# Mutating a nanobody against a Mut7-C RNase domain-containing protein

The target is an archaeal Mut7-C RNase domain-containing protein: MKFLCDQMLGTLAKWMRIYGLDTFFAEGEIDDSKLIDICNKENRVMVTRDKNLISRAKRENIETIEIKTTDIDEQIMKVIKGIKIESKLILSRCILCNSLVEEVKKEKIKGKIPKKSYENNKEFWYCKKCDKIYWKGSHFENMIDKINQIKKSIEAS

Our starting nanobody, numbered sequentially like the target, is: QVQLVESGGGLVQAGGSLRLSCAASRYSSFTLALAWFRRAPGKEREFVAAIEWDGGSTYYADSVKGRFTISRDHAKNTVSLQMNSLRPEDTAVYYCAIQLFFGAVDDPSNYYYWGQGTRVTVSA

Structure prediction before any mutation:
Amino acid sequence: MKFLCDQMLGTLAKWMRIYGLDTFFAEGEIDDSKLIDICNKENRVMVTRDKNLISRAKRENIETIEIKTTDIDEQIMKVIKGIKIESKLILSRCILCNSLVEEVKKEKIKGKIPKKSYENNKEFWYCKKCDKIYWKGSHFENMIDKINQIKKSIEAS
Amino acid sequence: QVQLVESGGGLVQAGGSLRLSCAASRYSSFTLALAWFRRAPGKEREFVAAIEWDGGSTYYADSVKGRFTISRDHAKNTVSLQMNSLRPEDTAVYYCAIQLFFGAVDDPSNYYYWGQGTRVTVSA
Repeated sequence: MKFLCDQMLGTLAKWMRIYGLDTFFAEGEIDDSKLIDICNKENRVMVTRDKNLISRAKRENIETIEIKTTDIDEQIMKVIKGIKIESKLILSRCILCNSLVEEVKKEKIKGKIPKKSYENNKEFWYCKKCDKIYWKGSHFENMIDKINQIKKSIEAS
Repeated sequence: QVQLVESGGGLVQAGGSLRLSCAASRYSSFTLALAWFRRAPGKEREFVAAIEWDGGSTYYADSVKGRFTISRDHAKNTVSLQMNSLRPEDTAVYYCAIQLFFGAVDDPSNYYYWGQGTRVTVSA
């Protein structure tokens, strides 16, 4: 499942990419007709706070997620509660550009990240476009636990 | 919304000590780390120290290692930076920040919430 976030949801788009969701971010002055076209051509779910854009997307039979808050915690919670997140895909995408990251040899990144992070991790991934390095350290394990806790609370209610 | 307020800055002689404090109104459920960054006049913002939200692992820039200590007070929702053996090159505005984006703790692009800063001046 693929997503599009409009220009008001740049921070949410980064979080959706952390969760492994293919998320187009509408940067700059992109009009609503172009956003609709992208969603149709690429089979993307429209994620927006704009009620007019939601209405237009629905008339075009585009699946929508309406964000009703500016609070990033509440936005992230809505994604976790409403979208299937596959643990194996978490951290598979660059948060800055949405590209799939590629495994890189540990020796090639020596000195490019904090020493403690380098020493405590064995596997690393790299985004060529953004020159950004990723790894599955304690933050990854804590994120998985957080997602599971949230999903459990939904099932219990 | 999360608000960060730094305190404890001031004027101190070289070799002296200061303790910075950062109070948060609340923490995001998705907080990854708390950090101090600094900006000297005419320079880019640079990493000083960080503490992971879970587990409490600490990180220090080489220039401050052994002199600065980052710590958390869970009861007061504060993060502190104890700065000992201060040098004139430590003169900067110090910013408290909260990491929400996965990545290196020393990369400011991974930080979402920022305080307004507190000024530290170290005289020769």

All structures and binding outcomes here are computed, and none has been measured.

## Ser29→Leu and Ser109→Arg

We first evaluate Ser29→Leu with Ser109→Arg, which together help predicted binding. In CDR1, Leu29 keeps serine's backbone hydrogen bond to target Asp73 and adds one to Lys146. In CDR3, Ser109 only grazes target Lys132, whereas the longer arginine lies against target Leu96 and hydrogen-bonds to the backbone of Cys130 and Asp131.

Nearby, target Lys132 trades a salt bridge with binder Asp107 for a backbone hydrogen bond with binder Phe102. We cannot divide the credit between the mutations, and both go forward as our baseline.

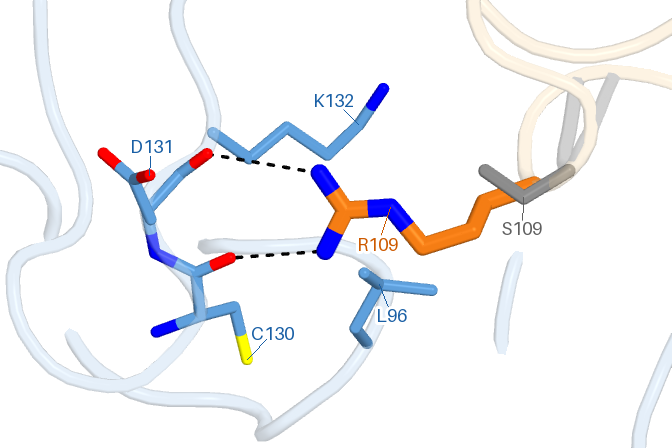
Ser109→Arg, with the old side chain gray, the new one orange, and target Leu96, Cys130, Asp131 and Lys132 blue. Dashes in these pictures mark polar contacts in a single prediction; the text follows the consensus of the predictions, so the two can differ.

## Phe101→Pro

Phe101→Pro is a large loss for predicted binding. This CDR3 phenylalanine rests against target Thr11, Lys14, Ile18 and Ile95. Proline keeps only Ile18 of these, meeting Trp15 and Met143 instead. Its small ring probably cannot cover the same patch, and may also bend the loop.

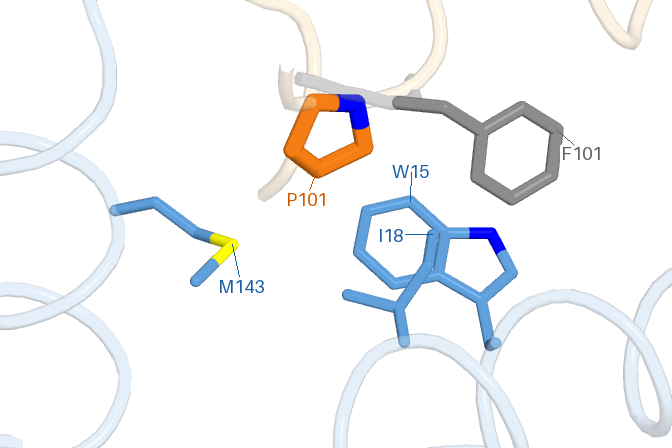
Phe101→Pro beside target Trp15, Ile18 and Met143, with the old binder laid onto the new pose.

## Phe30→Tyr and Leu100→Ile

For Phe30→Tyr with Leu100→Ile, the model expects binding to hold. In CDR1, tyrosine retains target Trp15, Asp73 and Ile76 but gives up Ile80, Met143 and Ile150. Position 100, in CDR3, only brushes the target with either side chain. Some of this hydrophobic packing seems dispensable, but the baseline stays.

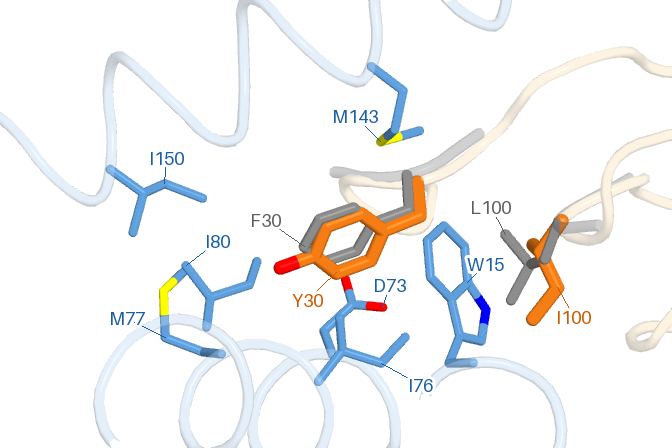
Phe30→Tyr and Leu100→Ile, with target residues including Trp15, Asp73, Ile76 and Met143.

## Ser28→Lys and Thr31→Asp

With Ser28→Lys and Thr31→Asp in CDR1, the binder's predicted hold loosens sharply. In the baseline, Ser28 hydrogen-bonds to target Asp73, while Thr31 has no lasting contact. The new design cannot be placed reliably on the target, so we have no new contacts to explain the drop and cannot blame either mutation alone.

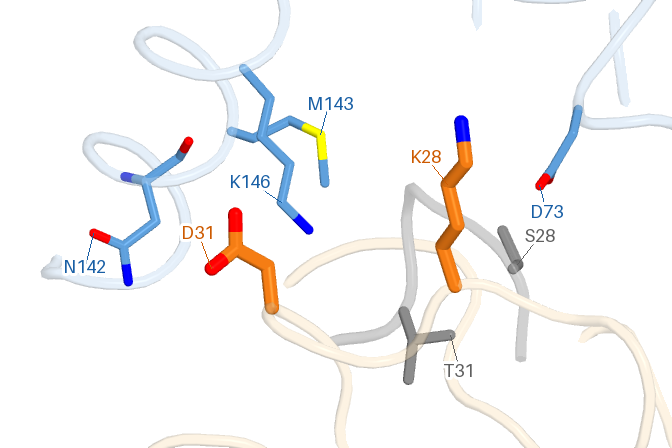
Ser28→Lys and Thr31→Asp laid onto the earlier design's pose, near target Asp73, Asn142, Met143 and Lys146.

## Gly103→Glu

The next change is Gly103→Glu, and the modelled hold is far looser. This CDR3 glycine skims target Lys132, Ile133 and Trp135. With glutamate, no dependable arrangement emerges. Perhaps there is no room for a side chain, or the loop needs a backbone shape that glycine adopts more easily.

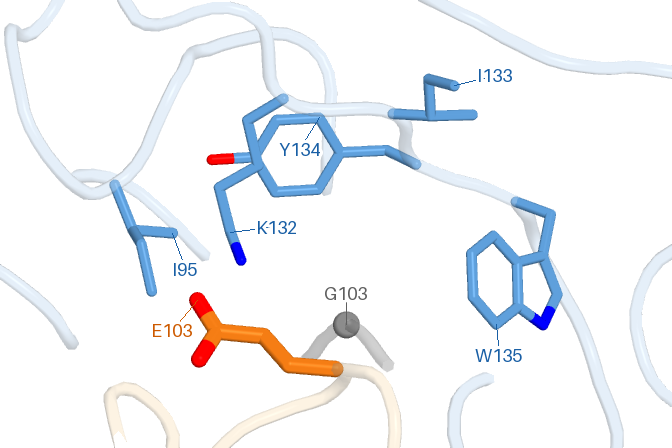
Gly103→Glu beside target Ile95, Lys132, Ile133, Tyr134 and Trp135.

## Tyr59→Lys

Now we evaluate Tyr59→Lys, which badly hurts predicted binding. The CDR2 tyrosine lies against target Pro114 and Lys116, while lysine keeps only Pro114. Binder Ser57 and Thr58 also lose their hydrogen bonds to target Lys116. Replacing a flat ring with a positive charge beside another lysine plausibly unsettles this whole patch.

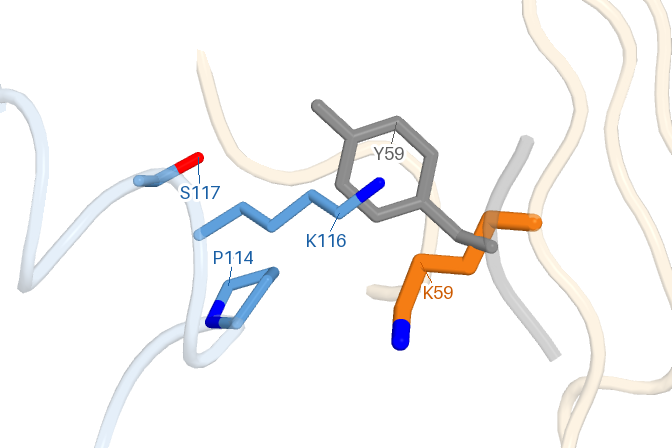
Tyr59→Lys with target Pro114, Lys116 and Ser117.

## Arg109→Glu

Arg109→Glu is a loss for predicted binding. Glutamate makes only glancing contact with target Leu96 and loses the hydrogen bonds to the Cys130 and Asp131 backbone. That fits the chemistry: arginine can donate hydrogen bonds to backbone carbonyls, and a carboxylate cannot.

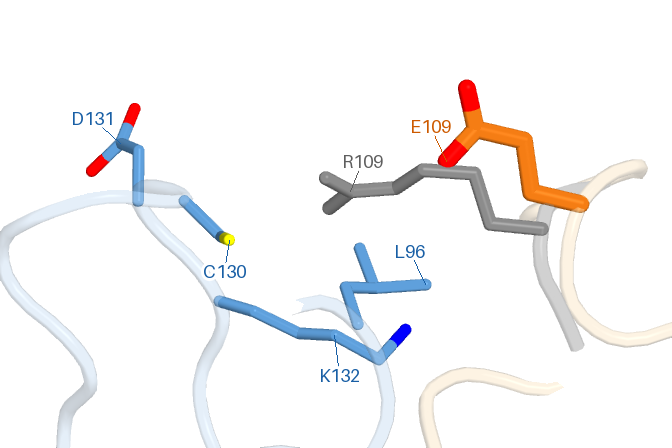
Arg109→Glu beside target Leu96, Cys130, Asp131 and Lys132.

## Arg109→His

For Arg109→His, the model expects binding to fall. Histidine can donate a hydrogen bond, yet here it finds no stable contact with the target. Taken with glutamate, this suggests the site needs arginine's reach as well as its donor groups, so we keep Arg109.

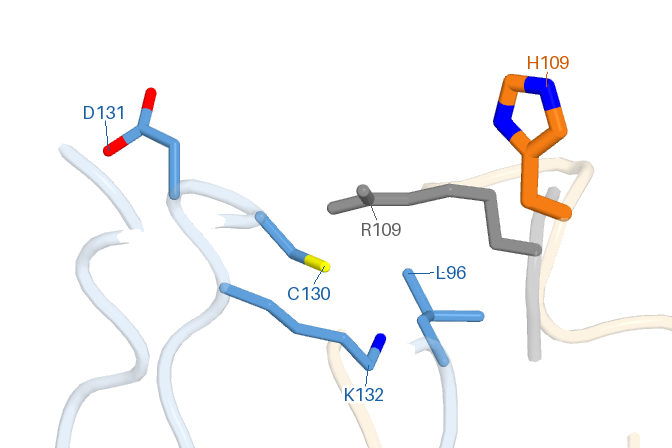
Arg109→His beside target Leu96, Cys130, Asp131 and Lys132.

## Ser57→Gln

With Ser57→Gln in CDR2, the predicted grip stays about the same. Serine hydrogen-bonds to target Lys116, whereas glutamine leans against it. That hydrogen bond therefore looks replaceable, though with nothing gained, the baseline retains serine.

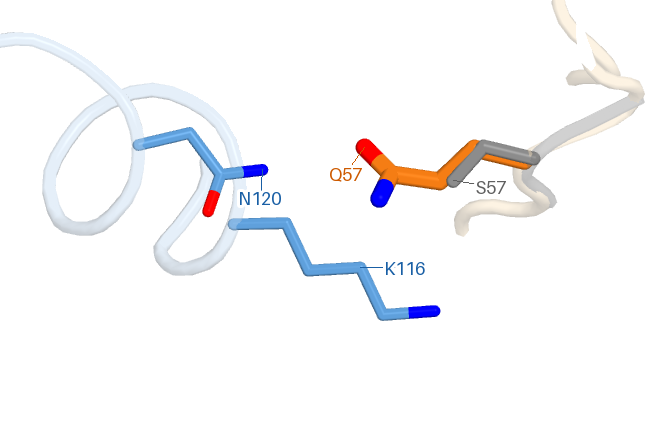
Ser57→Gln with target Lys116 and Asn120.

## Phe101→Leu

We turn to Phe101→Leu, and the computed hold is looser. Leucine keeps target Lys14 but loses Thr11, Ile18 and Ile95. As with proline, being nonpolar seems insufficient: this patch apparently favors the breadth of an aromatic ring.

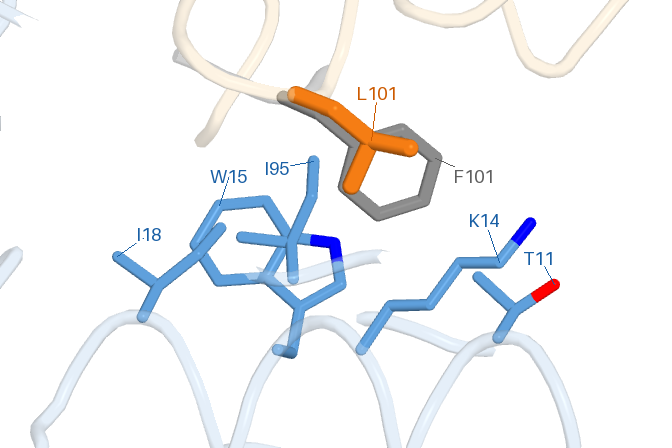
Phe101→Leu among target Thr11, Lys14, Trp15, Ile18 and Ile95.

## Tyr112→Ser

Next we evaluate Tyr112→Ser, which helps predicted binding. The CDR3 tyrosine sits against target Thr11, which serine scarcely reaches. Meanwhile, binder Phe30 picks up target Lys146 and lets go of Asp73 and Ile80. These contacts do not readily explain the gain. Ser112 joins Leu29 and Arg109 in the new baseline.

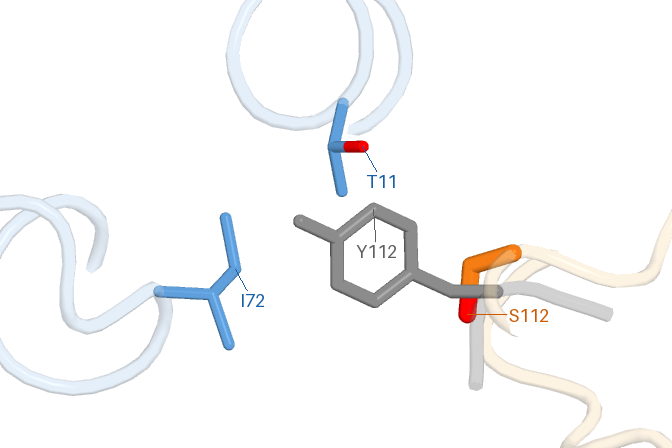
Tyr112→Ser with target Thr11 and Ile72.

## Phe102→Tyr and Ala104→Pro

Phe102→Tyr with Ala104→Pro, both in CDR3, is a large loss for predicted binding. Phe102 nestles among target Leu91, His139, Phe140 and Met143. Tyrosine gains hydrogen bonds to the target backbone from Trp135 to Gly137, but loses Met143 and the backbone bond to Lys132.

At position 104, proline exchanges alanine's contacts with target Ile113 and Pro114 for Trp135. Either mutation could be responsible, and the new hydrogen bonds apparently fail to compensate.

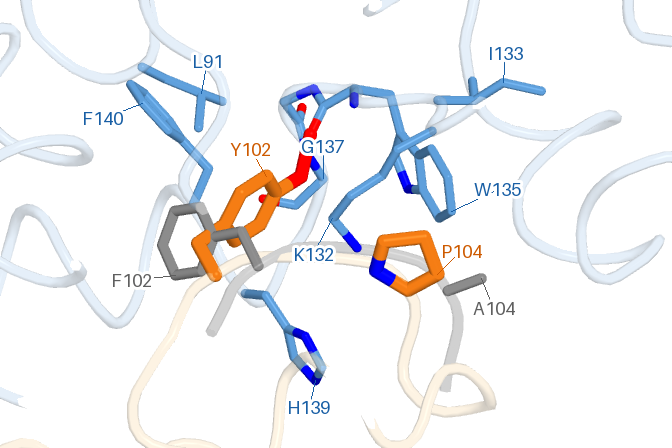
Phe102→Tyr and Ala104→Pro, with target residues including Leu91, Lys132, Trp135, His139 and Phe140.

## Arg26→Glu and Gly103→Ala

For Arg26→Glu with Gly103→Ala, the model expects binding to fall steeply. In CDR1, Arg26 forms salt bridges with target Asp71 and Asp73, which glutamate would likely repel. Alanine adds bulk where Gly103 skims the target. Both explanations are tentative, because the mutations come together and this design's placement is uncertain.

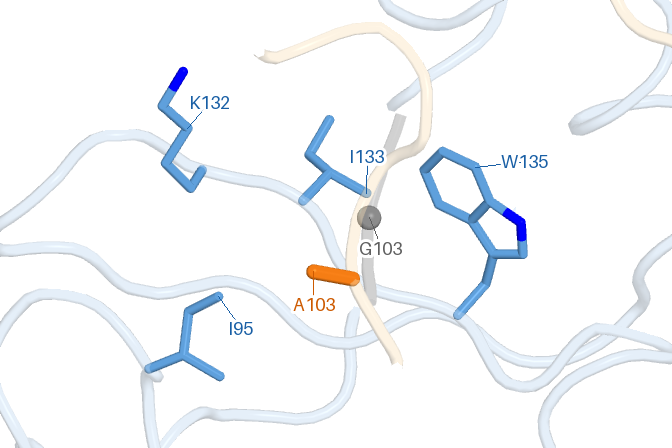
Gly103→Ala beside target Ile95, Lys132, Ile133 and Trp135.

## Arg109→Glu on the Ser112 baseline

With Arg109→Glu now made alongside Ser112, the predicted hold loosens greatly. Glutamate again forfeits the bonds to the backbone of target Cys130 and Asp131, and only brushes Leu96 and nearby residues. Binder Asp107 regains its salt bridge to target Lys132 as binder Phe102 loses its backbone bond there. Both baselines thus favor arginine.

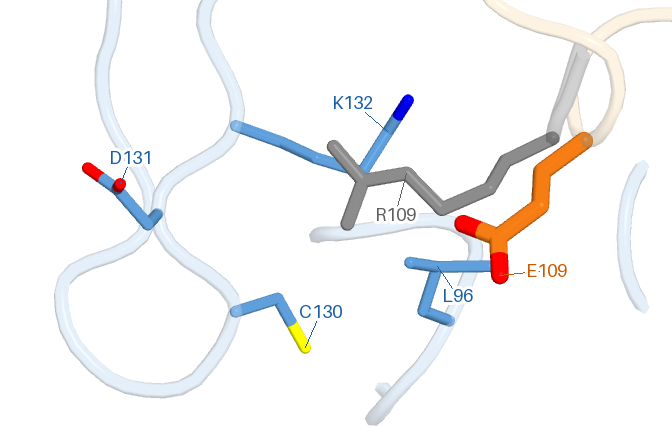
Arg109→Glu with target Leu96, Cys130, Asp131 and Lys132.

## Phe101→Leu and Pro108→Glu

Here the changes are Phe101→Leu and Pro108→Glu, and the modelled hold is looser. Leucine reaches target Lys14 and Ile95 but misses Thr11 and Ile18. Position 108, also in CDR3, has no persistent contact either way. Leucine is the likelier cause, since it also lowers predicted binding on its own.

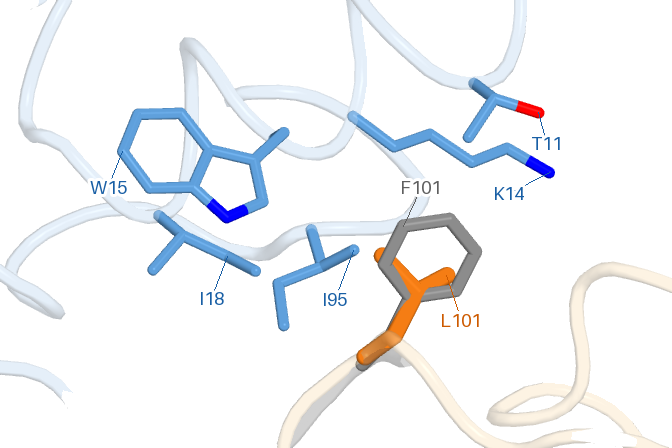
Phe101→Leu beside target Thr11, Lys14, Trp15, Ile18 and Ile95.

## Ser29→Leu, Ser109→Arg and Tyr112→Ser together

The best design carries these three mutations and is predicted to bind far better than the start: QVQLVESGGGLVQAGGSLRLSCAASRYSLFTLALAWFRRAPGKEREFVAAIEWDGGSTYYADSVKGRFTISRDHAKNTVSLQMNSLRPEDTAVYYCAIQLFFGAVDDPRNYSYWGQGTRVTVSA

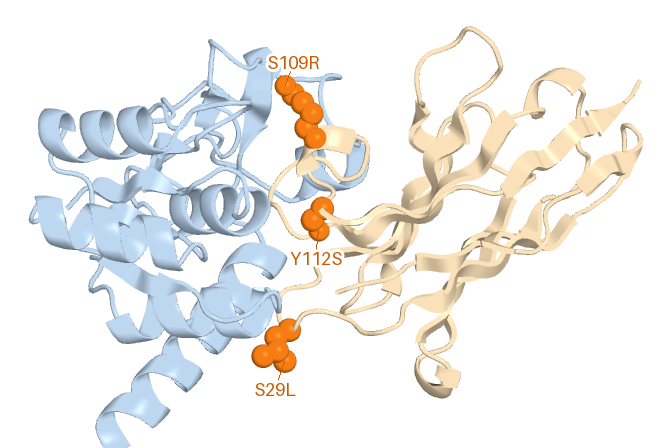
The whole final complex, with the target pale blue, the binder pale orange and side chains that differ from the start as orange spheres.

So what does this target want? In the binder's CDR3, the predictions favor Phe101 across target Thr11, Lys14, Ile18 and Ile95, and Phe102 against target Leu91, His139, Phe140 and Met143. They favor a long hydrogen-bond donor, Arg109, reaching the target backbone, along with glycine at 103 and serine over tyrosine at 112.

In CDR2, they favor the Tyr59 ring against target Pro114 and Lys116, while position 57 accepts serine or glutamine. In CDR1, the favored design keeps Arg26, Ser28 and the Leu29 backbone at the target's acidic Asp71 and Asp73 patch, with an aromatic ring at binder position 30.

The predictions argue against shrinking Phe101, putting glutamate at 103 or lysine at 59, and replacing Arg109 with glutamate or histidine. More tentatively, since the evidence comes from paired mutations, they discourage reversing the charge at 26, adding charges at 28 and 31, and combining Tyr102 with Pro104.